Nanobody substitutions against the sulfur carrier protein ThiS

The nanobody covers a patch of beta strands and adjoining loops on its target, the sulfur carrier protein ThiS from Sphingomonadales. Acidic side chains lie beside hydrophobic ones on this surface, which runs toward the C-terminal tail. All structures and outcomes here are a model's predictions, plausible but untested by experiment.

Target sequence: MEKPYMAAGRQAQRRLMVYDGTASIRVNGSHRRVRQGMTVAELALELGLEPTRVAVERNLEIVPRSTLAEVVIQDGDDFEIVTFVGGG

Starting nanobody: EVQLQASGGGFVQPGGSLRLSCAASGYTSSFNPMGWFRQAPGKEREFVSAITSSRRGMTYYADSVKGRFTISRDNSKNTVYLQMNSLRAEDTATYYCAPGSGPNRVNSASGYDYWGQGTQVTVSS

The predicted pose of the binder on its target:
């Protein structure tokens, strides 16, 4: 890309760093990096939780349990995840 | 270490209402859920309601109280409330509030490590 200005270096640097194949998220208040393309169901499994026993809020909205395998995590997502005993 | 004080109990006729408060001091984790449990004489302590720490707060209720009880949180005061409407004799119990030890088992006493003094709710004619 031919730039009309040479002062775009920091923005280009920031863009290149974002392409490292990971997304930066929060889970229950803690920062975490995850691979690009990871689903919420896979996140639950990586955390050692059963996806059938979790309740998930993403960016202050409930994620229906039936959709956890279909929701792809985005950079900047903020999750609250809790678990239940006895199937709920 | 969190110190919890449940208050607002009392005597009420069937069909009446009470509002319980649970104030925490000493420690506040913006993440840990807060739960209400109750115990009647001769019975196991049972789950009543819980609320998560997010601004909106996910809420959960035991089936026996759903539709009659409402849990809410005032984060600025580090206080959780339980509005109890349409009270029945079977709601008679000591009510306890507790902070969760983490995000796990939010509907079970095993997910909660610290219990304060309870507040008595008595529903009778």
């Amino acid at each position: 890309m031919e730039k009309p200005y040479m002062a775009a270096g920091r923005q280009a640097q920031r863009r290149l760093m974002v392409y490292d194949g990971t997304a930066s998220i929060r889970v229950n208040g803690s920062h975490r990096r995850v691979r690009q393309g990871m689903t919420v169901a896979e996140l639950a499994l990586e955390l050692g939780l059963e996806p059938t026993r979790v309740a998930v809020e993403r960016n202050l909205e409930i994620v229906p349990r039936s959709t956890l395998a279909e929701v792809v995590i985005q950079d900047g997502d903020d999750f609250e995840i809790v678990t239940f005993v006895g199937g709920g | 270490e969190v110190q919890l004080q449940a208050s607002g109990g009392g005597f009420v006729q069937p069909g009446g209402s009470l509002r319980l408060s649970c104030a925490a001091s000493g420690y506040t984790s913006s993440f840990n859920p807060m739960g209400w449990f109750r115990q009647a004489p001769g019975k196991e302590r049972e789950f009543v309601s819980a609320i998560t720490s997010s601004r909106r707060g996910m809420t959960y209720y035991a089936d026996s109280v759903k539709g009659r009880f409402t849990i809410s949180r005032d984060n600025s005061k580090n206080t959780v409330y339980l509005q109890m409407n349409s009270l029945r004799a079977e709601d008679t119990a000591t009510y306890y509030c507790a902070p969760g030890s983490g995000p796990n088992r939010v509907n079970s006493a095993s997910g909660y490590d610290y219990w304060g003094q309870g507040t008595q709710v008595t529903v009778s004619s």

Residues are numbered sequentially along each chain, with no antibody numbering scheme. Each round alters the reference, meaning the best design so far, and is compared with it.

Round 1. Per the model, changing methionine 58 to phenylalanine and glycine 100 to methionine probably boosts affinity greatly. In CDR2, Phe58 takes over methionine's packing against target Ala55, Glu57 and Ile62. In CDR3, Met100 reaches target Val82, where glycine had no steady contact. The pose also shifts, bringing binder Asn32 and Pro33 against target Asn28. Fuller hydrophobic packing may explain the gain, but neither substitution can be credited alone. Both enter the reference.

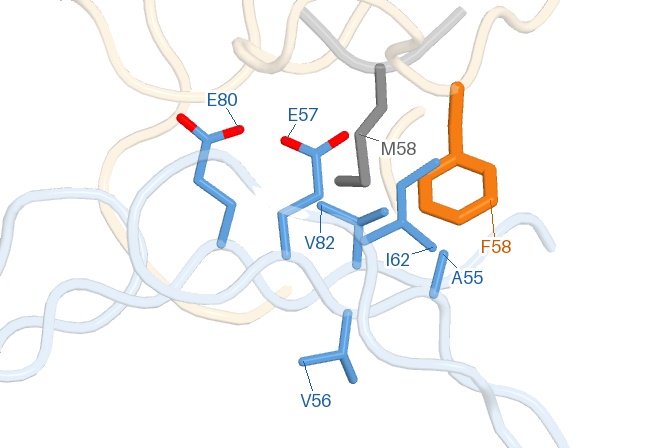
Methionine 58 to phenylalanine, with the old side chain gray, the new one orange, and target residues including Ala55, Glu57 and Ile62 blue. Dashes in these pictures mark polar contacts in a single prediction; the discussion ignores those that don't recur across predictions.

Round 2. Once phenylalanine 31 to serine is introduced, the nanobody is predicted to bind about as tightly as before. This CDR1 position trades a glancing contact with target Glu80 for a hydrogen bond to it. The bond may only repay the cost of displacing water, and the reference keeps Phe31.

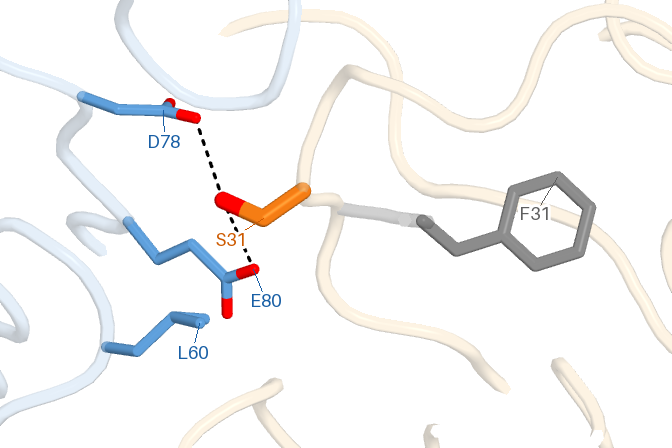
Phenylalanine 31 to serine beside target Leu60, Asp78 and Glu80, with the old binder laid onto the new pose.

Round 3. With serine 54 to alanine and glycine 57 to glutamine, the predicted grip is much looser. In the reference, CDR2's Ser54 hydrogen-bonds to target Glu57 through both side chain and backbone and rests against target Leu60, while binder Gly57 only grazes Glu57. The model cannot place the variant reliably. The missing hydroxyl or the loss of a flexible glycine could be responsible, and the pair is dropped.

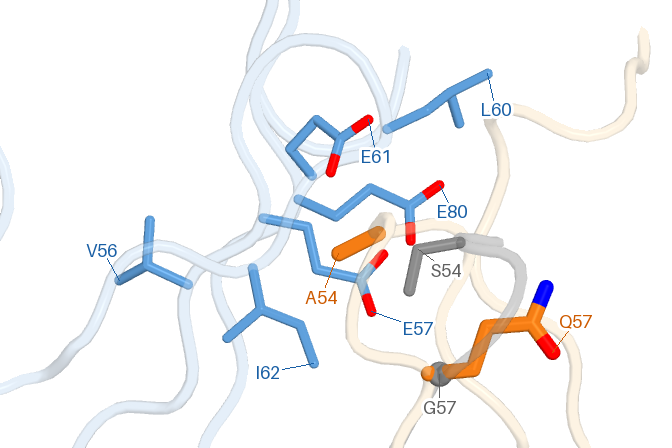
Serine 54 to alanine and glycine 57 to glutamine, laid onto the earlier pose near target Glu57, Leu60 and Ile62.

Round 4. The variant with serine 54 to isoleucine and proline 103 to isoleucine, set against the reference, is a far weaker binder in the model. No dependable pose emerges. Isoleucine lacks the hydroxyl that Ser54 offers target Glu57, and may not reproduce the packing of CDR3's Pro103 on target Leu47. The two effects cannot be separated, and neither substitution is kept.

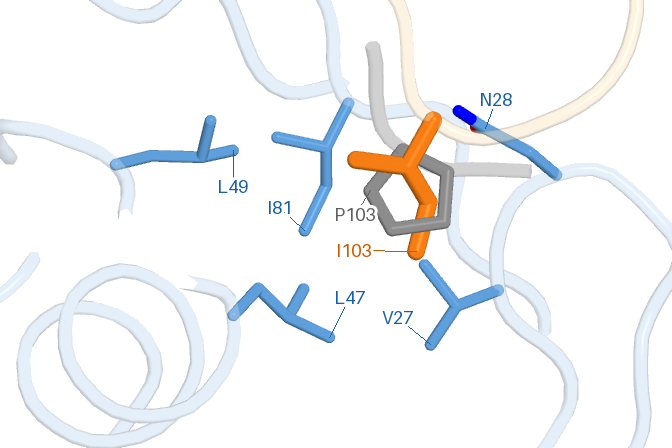
Proline 103 to isoleucine near target Asn28, Leu47 and Leu49.

Round 5. According to the prediction, asparagine 32 to aspartate makes the binder much worse at holding the target. Asn32 in CDR1 hydrogen-bonds to the backbone of target Asn28, whereas the variant has no well-defined placement. Aspartate cannot donate a side-chain hydrogen bond and brings negative charge near target Glu80, either of which might explain the loss. Asn32 stays.

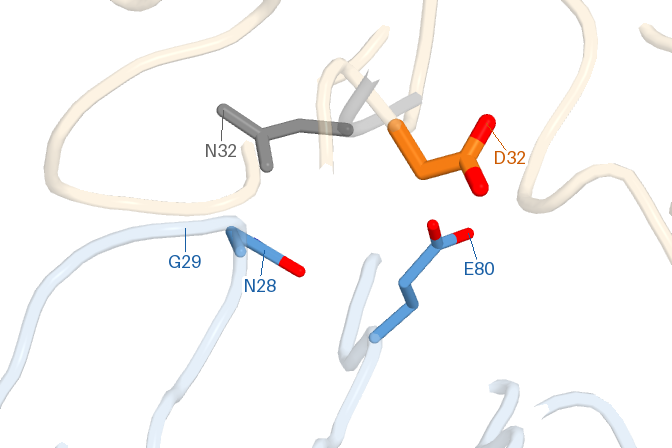
Asparagine 32 to aspartate, laid onto the earlier pose near target Asn28, Gly29 and Glu80.

Round 6. Valine 106 to glycine lowers the computed affinity. This CDR3 position retains its backbone hydrogen bond with target Thr83 but stops packing on target Phe84, and binder Tyr60 loses touch with target Val82. Valine probably fills a hydrophobic space that backbone pairing alone leaves empty, and it remains in the reference.

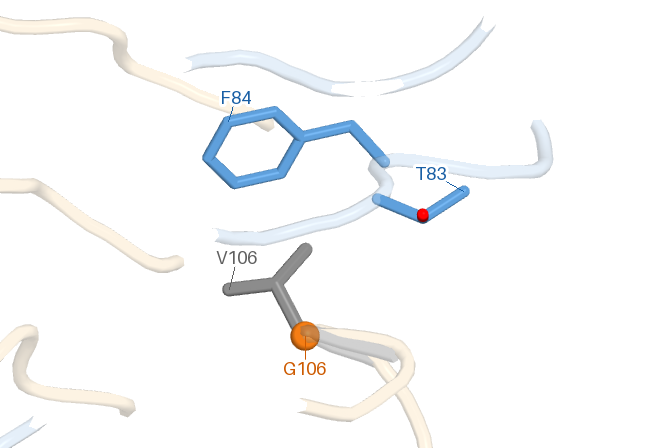
Valine 106 to glycine beside target Thr83 and Phe84.

Round 7. Per the model, proline 103 to histidine probably raises affinity. Proline's packing on target Leu47 gives way to a hydrogen bond from the His103 backbone to target Asn28. Elsewhere, binder Asn32 switches from target Asn28 to Arg26, and binder Met100 from target Val82 to Asn28. The benefit may come from freeing a backbone that proline constrains and leaves without an amide hydrogen. His103 joins the reference.

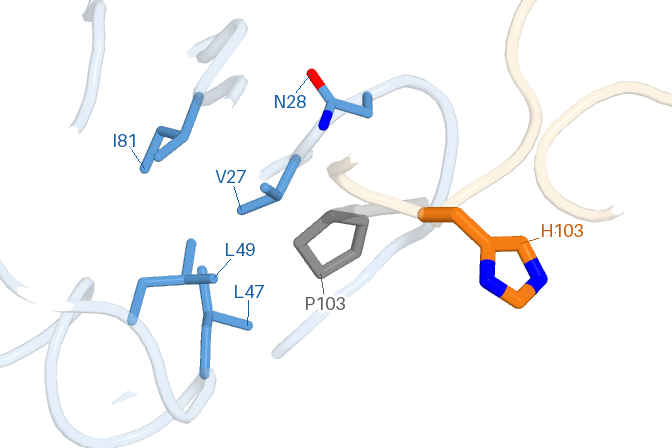
Proline 103 to histidine near target Asn28, Leu47 and Leu49.

Round 8. Once phenylalanine 31 to serine is introduced into this reference, the nanobody becomes a tighter binder in the prediction. Phe31 now rests on target Leu60, whereas Ser31 bonds to target Arg26 and Asp78 through its backbone and to Asp78 and Glu80 through its hydroxyl. A small polar residue seems to suit this charged patch. The same substitution made no clear difference in round 2, so its value apparently depends on the arrangement that comes with His103. Ser31 is carried forward.

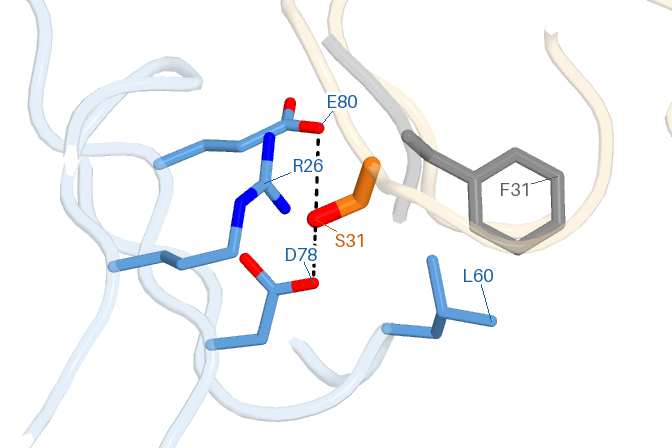
Phenylalanine 31 to serine among target Arg26, Leu60, Asp78 and Glu80.

Round 9. The glycine 102 to tyrosine variant's modelled grip is far looser than before. Gly102 in CDR3 lies close enough for its backbone to hydrogen-bond with target Asn28 and Ser30. With tyrosine the model finds no convincing pose, perhaps because a side chain obstructs that close approach. Gly102 stays.

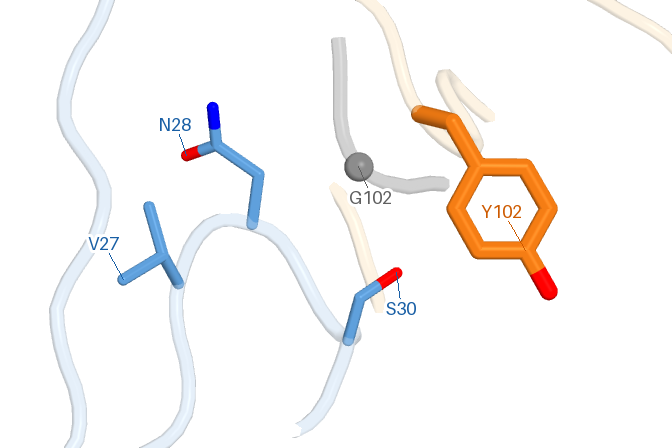
Glycine 102 to tyrosine near target Val27, Asn28 and Ser30.

Round 10. The variant with serine 54 to arginine and arginine 55 to phenylalanine is predicted to be a much weaker binder than the reference. Its placement is uncertain. Binder Arg55 only brushes target Leu60, so losing Ser54's close bonding to target Glu57 is the more tempting explanation, though the pair cannot establish that. Both are discarded.

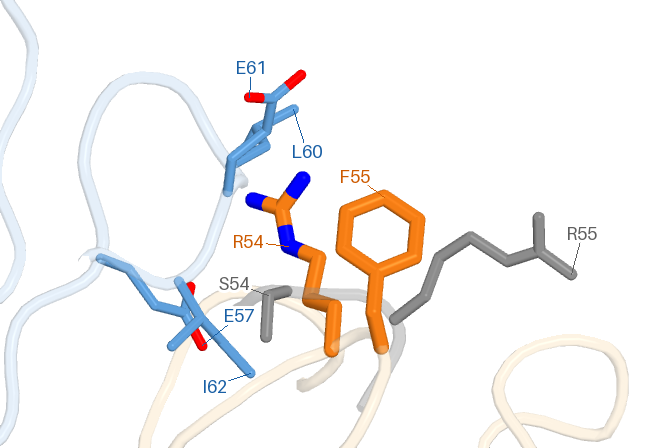
Serine 54 to arginine and arginine 55 to phenylalanine near target Glu57, Leu60 and Glu61.

Round 11. According to the prediction, glycine 102 to leucine leaves the binder far worse at holding the target. The backbone bonds to target Asn28 and Ser30 disappear, Leu102 finds no lasting contact, and binder Met100 comes off target Asn28. As with tyrosine, there seems to be no room for the side chain, and the reference is unchanged.

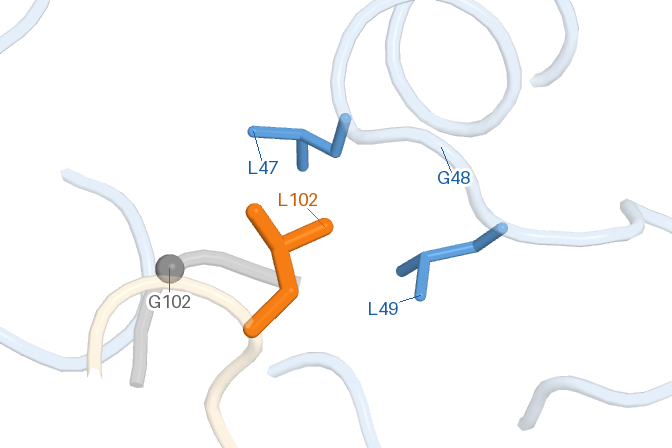
Glycine 102 to leucine near target Leu47, Gly48 and Leu49, with the old binder laid onto the new pose.

Round 12. Together, serine 53 to methionine and asparagine 107 to isoleucine sharply lower the expected affinity. Ser53 in CDR2 hydrogen-bonds to target Glu57 and Glu80, while Asn107 in CDR3 lies on target Phe84 and bonds to the backbone of Val85. Neither hydrophobic replacement can supply the side-chain bonds, which may be why the model settles on no pose. Which matters more is unknown, and neither is kept.

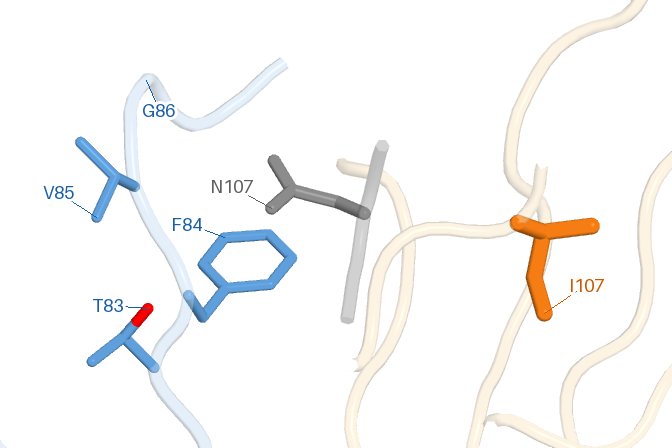
Asparagine 107 to isoleucine, laid onto the earlier pose near target Phe84, Val85 and Gly86.

Round 13. Per the model, glycine 102 to valine probably lowers affinity a great deal. Val102 does pack on target Val27 and Asn28, but glycine's backbone bonds are lost, as is the bond from binder His103 to target Asn28. The new packing appears to be a poor exchange for the close backbone fit, so glycine remains.

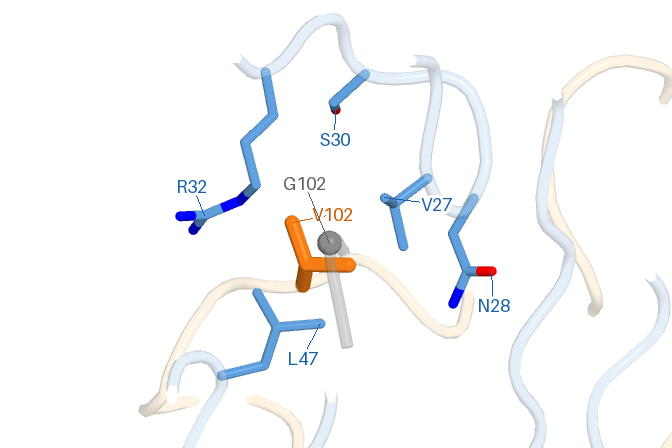
Glycine 102 to valine near target Val27, Asn28 and Ser30, with the old binder laid onto the new pose.

Round 14. Once phenylalanine 58 to valine and asparagine 107 to threonine are introduced, the nanobody is predicted to bind far more weakly. Val58 just skims target Glu57, where phenylalanine also covers Ala55 and Ile62. Thr107 still touches target Phe84 but misses the Val85 backbone. Both replacements may simply lack the reach, though their shares of the loss are unresolved. The reference stands.

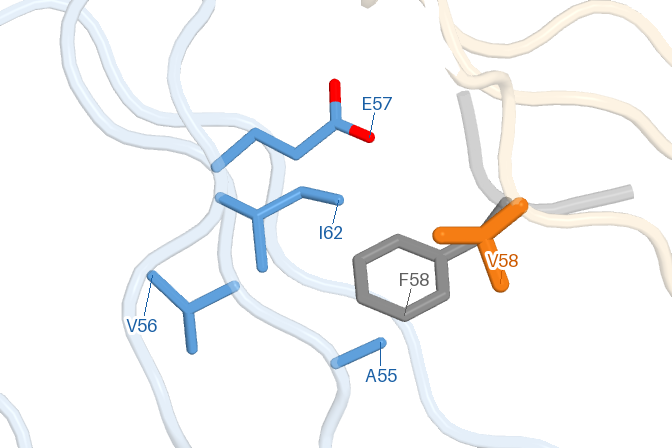
Phenylalanine 58 to valine beside target Ala55, Glu57 and Ile62.

Round 15. The valine 106 to tryptophan variant's computed grip is much looser than before. Valine's packing on target Val82 and Phe84 and its backbone bond with Thr83 all vanish, and Trp106 holds no steady contact. The pose shifts, and a new salt bridge from binder Arg56 to target Glu61 fails to compensate. Together with round 6, this suggests a space that needs filling but cannot take a large ring. Val106 stays.

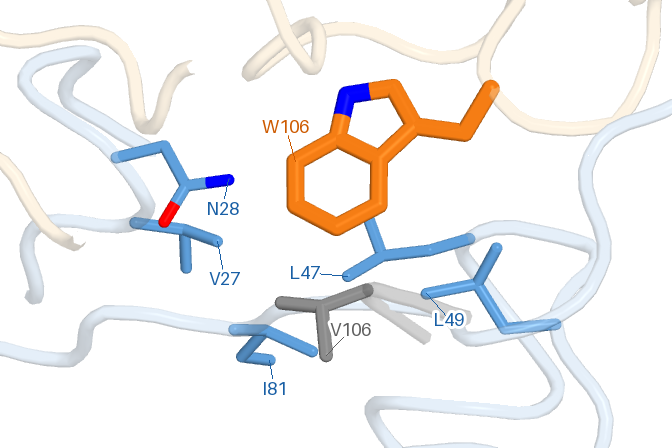
Valine 106 to tryptophan with target Val27, Asn28, Leu47 and Ile81, the old binder laid onto the new pose.

Round 16. The serine 31 to asparagine variant, set against the reference, is a roughly equivalent binder in the model. Asn31 packs on target Leu60 and gives up serine's bonds to target Arg26, Asp78 and Glu80. The contacts do not explain this tolerance, which cautions against crediting those particular bonds for the gain in round 8. The reference keeps Ser31.

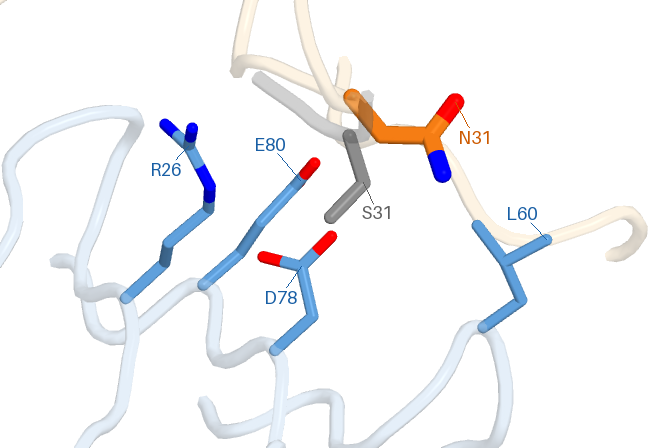
Serine 31 to asparagine among target Arg26, Leu60, Asp78 and Glu80.

The best design overall comes from round 8. It carries Ser31, Phe58, Met100 and His103, has a confidently modelled interface, and is predicted to bind far better than the starting nanobody.

Final nanobody: EVQLQASGGGFVQPGGSLRLSCAASGYTSSSNPMGWFRQAPGKEREFVSAITSSRRGFTYYADSVKGRFTISRDNSKNTVYLQMNSLRAEDTATYYCAPMSGHNRVNSASGYDYWGQGTQVTVSS

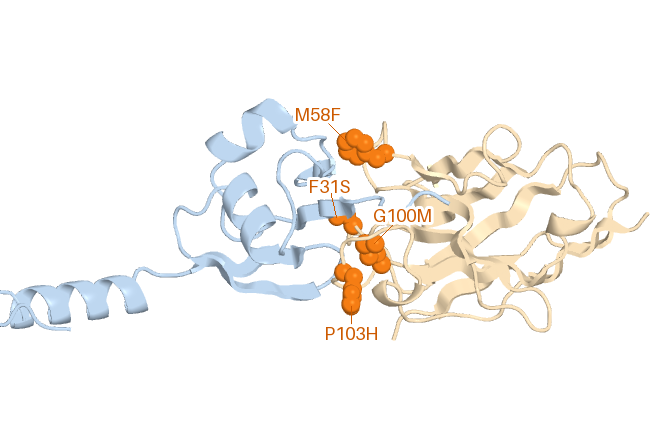
The final complex, with the target pale blue, the binder pale orange and side chains that differ from the start as orange spheres.

Against the charged part of ThiS, the predictions favor small polar side chains: binder Ser53 and Ser54 facing target Glu57 and Glu80, Asn32 near target Arg26, and serine or asparagine at binder position 31. Against its hydrophobic parts, they favor binder Phe58 over target Ala55 and Ile62, and a medium-sized Val106 on target Val82 and Phe84, with Asn107 reaching the target's Val85 backbone. Around target Asn28, they favor binder Met100, a glycine at 102 and histidine over proline at 103. The evidence for positions 53, 54, 58, 100 and 107 comes only from paired substitutions. The predictions argue against aspartate at binder position 32, added bulk at 102, a much smaller or larger residue at 106 and, less certainly, replacing the serines at 53 and 54.